# A nanobody against a Vibrionaceae anti-anti-sigma factor

A glutamate sits on an accessible strand of this target, an anti-anti-sigma factor from Vibrionaceae, with helices and an acidic stretch nearby. The binder is a 121-residue nanobody. Every structure here is a prediction, and every verdict on binding is inferred from those predictions without measurement.

Target: MDCLLGESLEISTVMDAKIQYAEWLKQSSLLRVNASQVSKVDTAGVQLLASLFVSAKQLNVAIELSESSAVLTEAFVTLGLTSVFNDETDG

Starting nanobody: EVQLVESGGGLVQAGGFLRLSCELRGSVLGFHTRAWFRQAPGKEREFVAGMFRNEPRTEFVKGRFTISRDNAKSTVYLQMSSLKPEDTAIYFCARSLQYRFSSAEEYYHYWGRGTQVTVSS

This is the structural model for those sequences.
């Protein structure tokens, strides 16, 4: 299932995103999350995205994140969330 | 674009050894299992070894093959020793996006092109 993130992962969009992430987890055993359009993030938006990945692990739903922008990647690192999004590896 | 690139195959004498490499190319994050499968001519593809969350799963080859990884290079290695003619096959690297380990090929979402290993007697 191809899942395109919107431009904003911020407190103003988290309620709608929470509903959407819950629907994705119910509809498919495979989520290909694409972050190519993400240009604005805050802590609330990034933490909600991290909760999607945690939920997918718990539900045994396959999940990947592709085309993460520089702004989103820097947010993962700043918040200490890199291991949530990539658990195979990177010390 | 995400790719799995195998290398290290070739022709070797029985009792010899080879090291296969599987590099993950492309910018992608998620939880991973990387595994090696093989397919001999006229046979179905079979599981050989896997790396599940830094834990090797190689029980089916009785210690002749060892799987390891180099995180800095996004590469998983299959060290093959005591090779036998029956090990002759195309060896494929595969990647599963699910958090659970499985030896079933249907569980794997990305596949390399394969590398030929030929063991002569």

Numbering runs sequentially along each chain, without an antibody scheme. At the start, the nanobody's CDR1 and CDR3 both touch that glutamate, E64, and CDR1 also reaches the target's F85 through E88. Each round mutates the nanobody and compares it with the working design, the best so far.

## S27->D and R34->N

What happens when CDR1 gains an acid and loses a base? S27 only brushes the target's S66 and E67, while R34 forms a salt bridge with its E88.

The pair underperforms in silico and is dropped. No reliable pose emerges. Losing the bridge or placing aspartate near E67 could each be responsible.

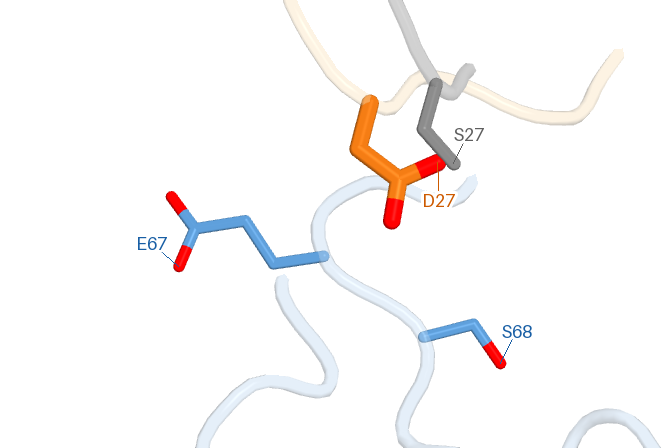
S27->D beside the target's E67 and S68, with the old side chain gray, the new one orange and target residues blue. Here and below, any dashes link polar atoms that lie close in one sampled model; the text goes by what most predictions agree on, which may be fewer bonds.

## A104->G

Does a methyl group in CDR3 matter? A104 has no lasting contact with the target.

Predicted binding stays about level, so alanine remains. Glycine makes no steady contact either, although the nanobody's L97 now touches the target's L30.

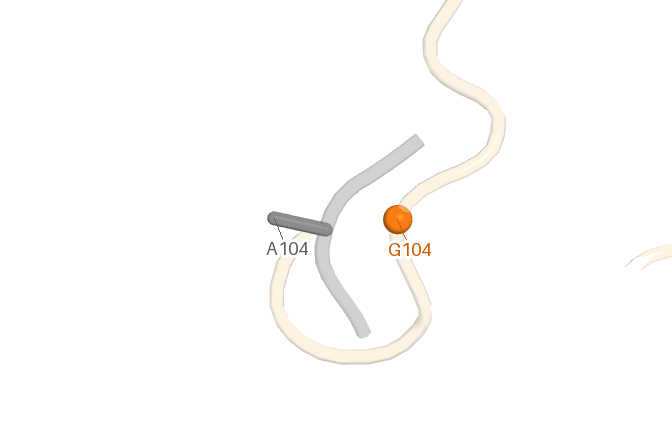
A104->G, with no target residue near enough to draw.

## Y99->T

Can threonine stand in for a CDR3 tyrosine? Y99 rests against the target's K57.

The mutation is disfavored by the calculation and set aside. The model cannot place this variant with confidence. A short, branched side chain probably cannot cover the hydrocarbon stem of a lysine as a ring can.

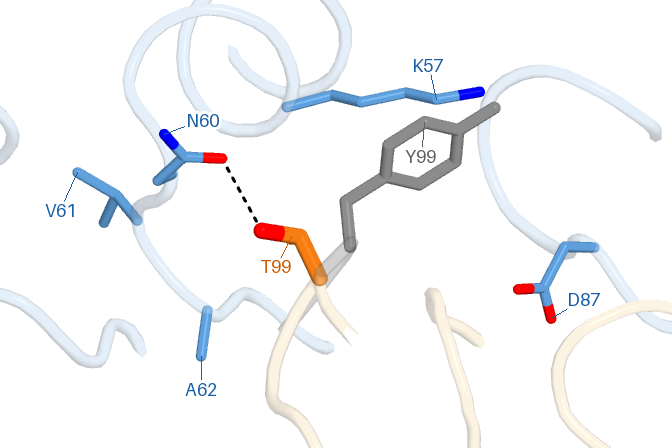
Y99->T near the target's K57, N60, V61 and A62.

## Y99->K and H109->M

How do two long, flexible side chains fare in CDR3? Y99 leans on the target's K57, and H109 on its L30.

This variant is less likely to bind, by the model, and is not kept. Its pose is uncertain. Losing the ring and putting a positive charge beside K57 may hurt, but the methionine's share is unknown.

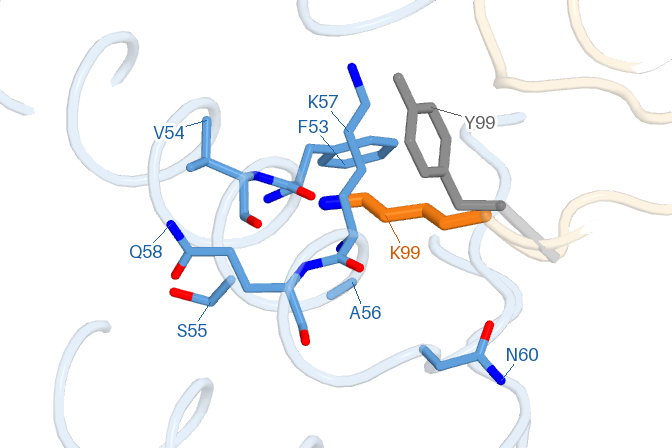
Y99->K laid onto the earlier design's pose, near the target's F53, A56, K57 and N60.

## L97->Y

What does an aromatic ring do in place of this CDR3 leucine? L97 lies against A62 and E64 on the target's strand.

The mutation is predicted to diminish binding, so leucine stays. No dependable pose is found, and the ring may fit poorly in a space that suits leucine.

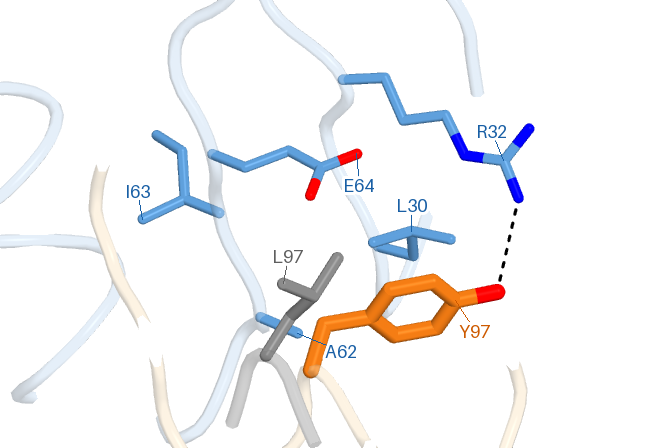
L97->Y beside the target's L30, R32, A62 and E64.

## H32->N and Y107->N

What comes of two asparagines? In CDR1, H32 makes a backbone hydrogen bond to the target's D87, and both touches and hydrogen-bonds to E88. In CDR3, Y107 grazes the target's N60.

The pair outperforms in silico and becomes the working design. N32 keeps the histidine's contacts, while N107 has no steady partner. The contacts do not explain the gain, and neither mutation can be credited alone.

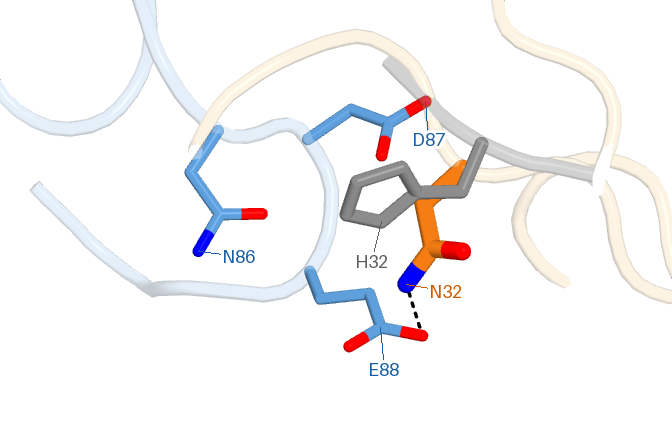
H32->N next to the target's N86, D87 and E88.

## F52->Y

Does adding a hydroxyl in CDR2 register? F52 makes no consistent contact with the target.

The calculation favors the mutation, and it is carried forward. Y52 also stays clear of the target, but the nanobody's Y99 gains a backbone hydrogen bond to the target's N60. The effect may be indirect, through how the loops settle.

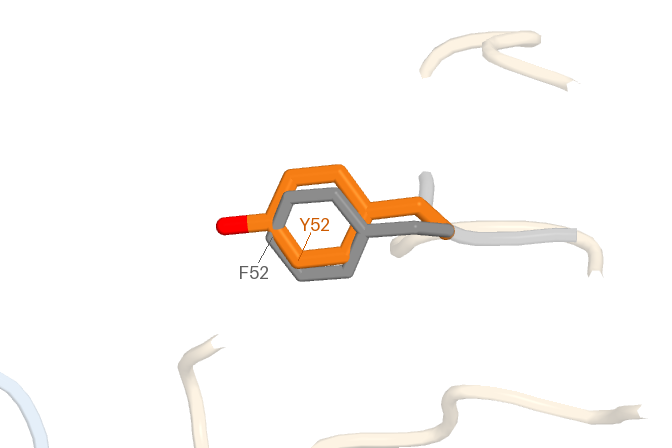
F52->Y, with no target residue close enough to show.

## N32->R

What if this CDR1 position becomes long and positively charged? In the working design, N32 touches the target's E88 and hydrogen-bonds to it.

The mutation is predicted to boost binding greatly and joins the working design. The arginine lies against the target's D87, forms a salt bridge with it and hydrogen-bonds to the backbone of I63. Its reach and charge probably let it link the acidic stretch to the strand.

Other nanobody contacts shift too. F31 leaves the target's K57, I63 and D87, Y99 gains A56 and I63, and S27 pairs backbone to backbone with E67.

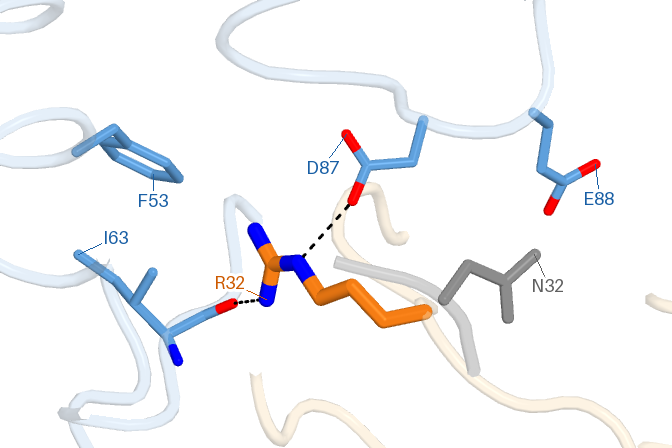
N32->R among the target's F53, I63, D87 and E88.

## S27->D and Y110->W

How does an acid in CDR1 combine with a larger ring in CDR3? S27 has its backbone bond to the target's E67. Y110 rests on the target's E64 and hydrogen-bonds to both E64 and the target's own R32.

The variant underperforms badly in silico and is discarded. No trustworthy pose results. Tryptophan lacks tyrosine's hydroxyl, and aspartate may repel E67, but the two effects cannot be separated.

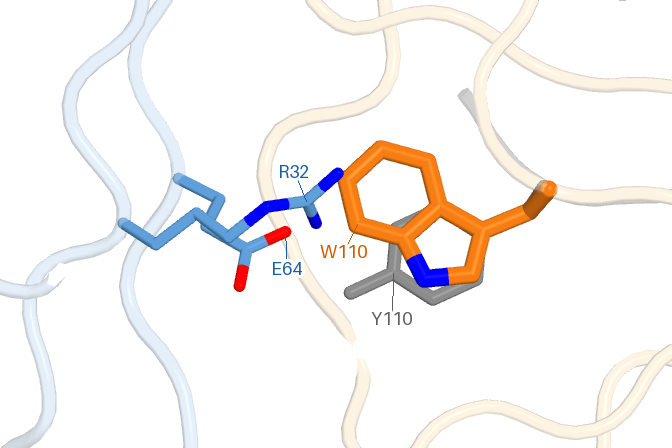
Y110->W laid onto the earlier design's pose, beside the target's R32 and E64.

## R32->Y and L97->V

What follows from a ring in CDR1 and a shorter side chain in CDR3? The nanobody's R32 links the target's D87 and I63, while L97 contacts E64.

By the model, this variant is far less likely to bind, and both mutations are dropped. The pose is unresolved. Tyrosine cannot form the salt bridge, a plausible cause, though valine's shorter reach may contribute.

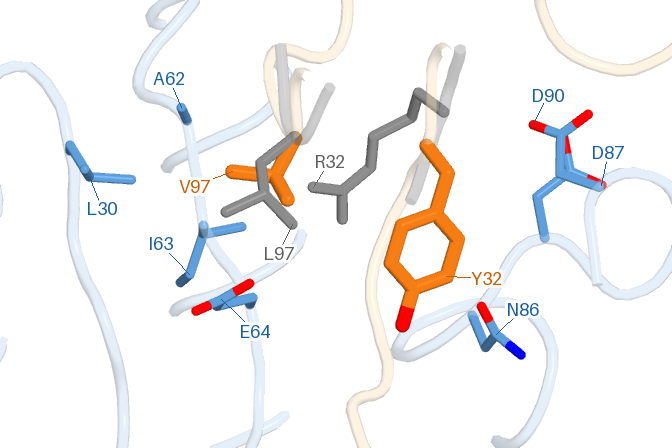
R32->Y and L97->V, with target residues including A62, I63, E64 and D87.

## L97->K

Can a lysine here pair with the target's glutamate? L97 sits against E64.

The calculation strongly disfavors the mutation, so leucine is retained. Without a confident pose, there is no evidence of a salt bridge. The target's R32 is also close and could repel lysine. Taken with the tyrosine and valine variants, this suggests a preference for leucine's size and neutrality.

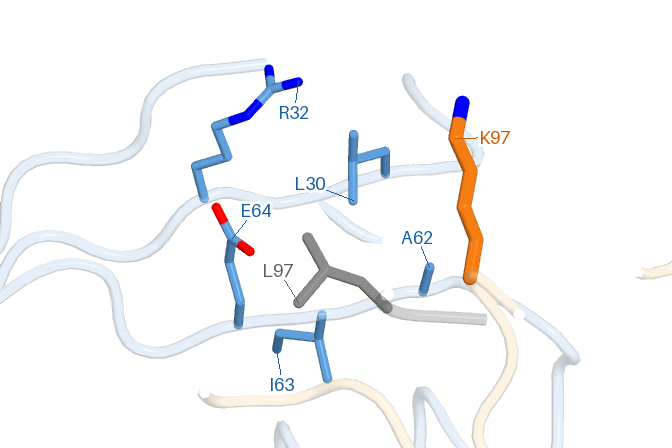
L97->K near the target's L30, R32, A62 and E64.

## R53->I and R100->Y

What happens when two arginines become neutral? R53 in CDR2 forms a salt bridge with the target's D87 but also sits near the like-charged K57. R100 in CDR3 just skims the target's N60.

The pair performs about the same in silico and is not adopted. I53 rests on D87, and Y100 on N60. Added packing and relief from repulsion may offset the lost bridge.

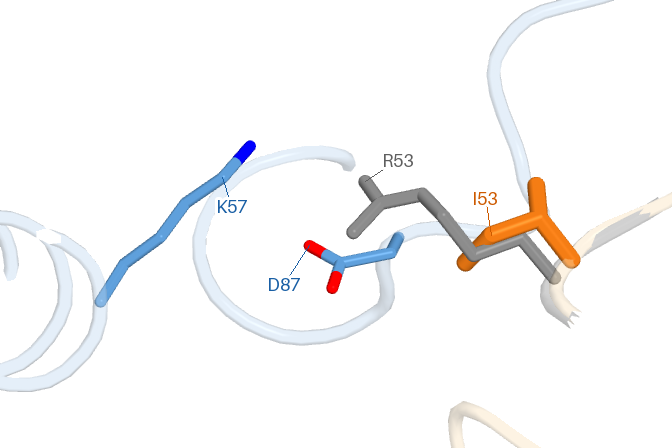
R53->I beside the target's K57 and D87.

## N54->R

Does a positive charge in CDR2 find an acidic partner? N54 makes only glancing contact with the target's D90.

The calculation shows no clear preference, and asparagine stays. Arginine also merely brushes D90, so an opposite charge nearby does not guarantee a salt bridge.

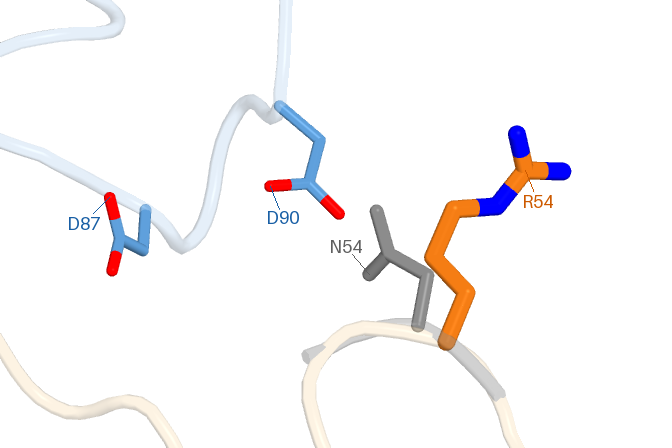
N54->R near the target's D87 and D90.

## L29->V

How does a smaller hydrophobic residue fare in CDR1? L29 pairs its backbone with the target's L65 and nestles against L65, F85 and N86.

Valine is predicted to diminish binding and is not kept. It has the same partners, and the nanobody's V28 gains contact with the target's S66, but G30 loses its backbone bond to the target's F85. Valine may fill this hydrophobic spot less completely.

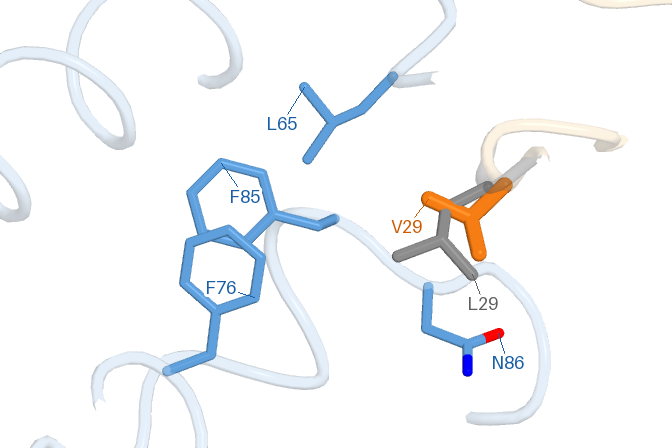
L29->V among the target's L65, F76, F85 and N86.

## N54->H

What about a histidine in CDR2? N54 is only lightly in touch with the target's D90.

The variant is about as likely to bind, by the model, and the working design stands. H54 settles against D90, while the nanobody's R53 loses its bridge to D87. These changes may cancel, or both may matter little.

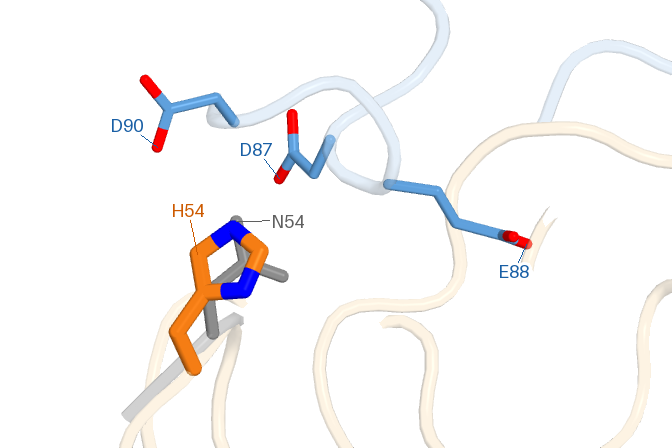
N54->H near the target's D87, E88 and D90.

## L29->I

Does branching matter when size is held constant? L29 contacts the target's L65, F85 and N86, with a backbone bond to L65.

Predicted binding is essentially unchanged, and leucine remains. Isoleucine keeps those contacts. As with valine, the nanobody's V28 gains the target's S66 and G30 loses its bond to F85. That lost bond therefore cannot alone explain valine's result, and side-chain volume is the likelier reason.

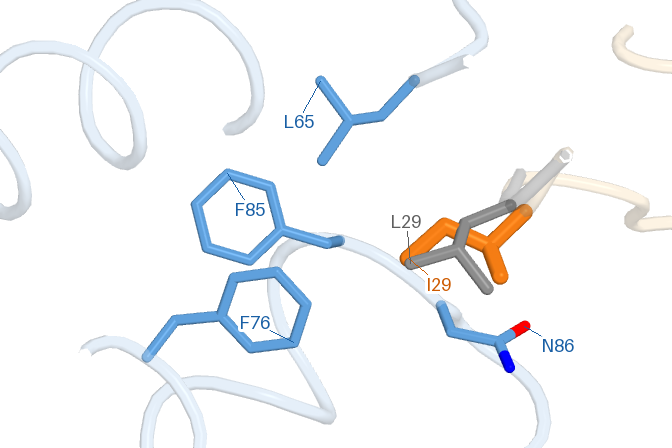
L29->I among the target's L65, F76, F85 and N86.

## Y99->N

Can a small amide replace the CDR3 ring? Y99 now lies against the target's A56, K57, V61 and I63.

The mutation is heavily disfavored by the calculation and is dropped. Asparagine keeps only K57. The nanobody's R32 loses its bond to the I63 backbone and ends up near the like-charged K57. Smaller shifts bring V28 onto the target's S66 and move R53 away from K57. The ring probably both covers a largely nonpolar patch and helps position the nanobody's R32.

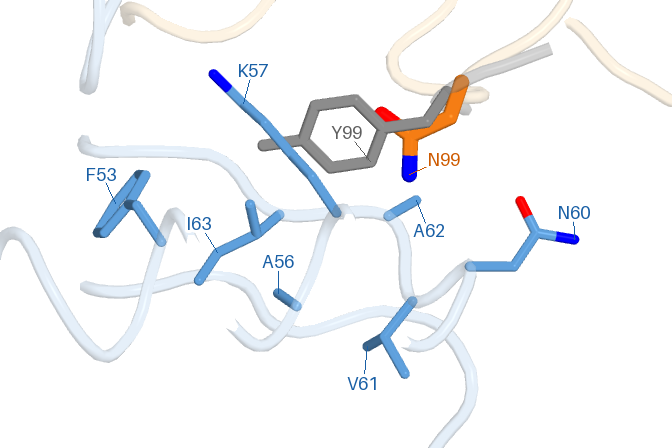
Y99->N among the target's F53, A56, K57, V61 and I63.

## The resulting design

The best design is the one from round 8, carrying H32->R (by way of asparagine), F52->Y and Y107->N. It far outperforms the starting nanobody in silico, and its interface is predicted with confidence.

Its sequence: EVQLVESGGGLVQAGGFLRLSCELRGSVLGFRTRAWFRQAPGKEREFVAGMYRNEPRTEFVKGRFTISRDNAKSTVYLQMSSLKPEDTAIYFCARSLQYRFSSAEENYHYWGRGTQVTVSS

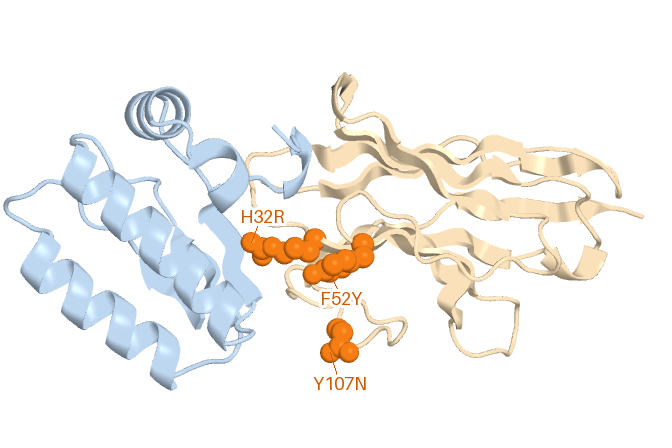
The whole final complex, with the target pale blue, the nanobody pale orange and side chains that differ from the start as orange spheres.

## What does this target want from a binder?

The predictions favor a CDR1 whose backbone bonds to the target's L65, E67 and F85, with leucine or isoleucine at nanobody position 29. They strongly favor arginine at 32, reaching the target's D87 and the backbone of I63. The nanobody's R34 and R95 pair with the target's E88, though neither is tested alone.

In CDR3, they favor tyrosine at 99 over the target's A56, K57, V61 and I63, and leucine at 97 against E64. The nanobody's Y110 also bonds to E64, but changes only in a paired mutation. Tyrosine at 52 is preferred without direct contact, while 53, 54, 100 and 104 tolerate the substitutions tried.

The predictions argue against small polar residues at 99, tyrosine or lysine at 97, and valine at 29. Aspartate at 27 and lysine at 99 also merit caution: each sits near a like charge on the target, though each appears only alongside another mutation.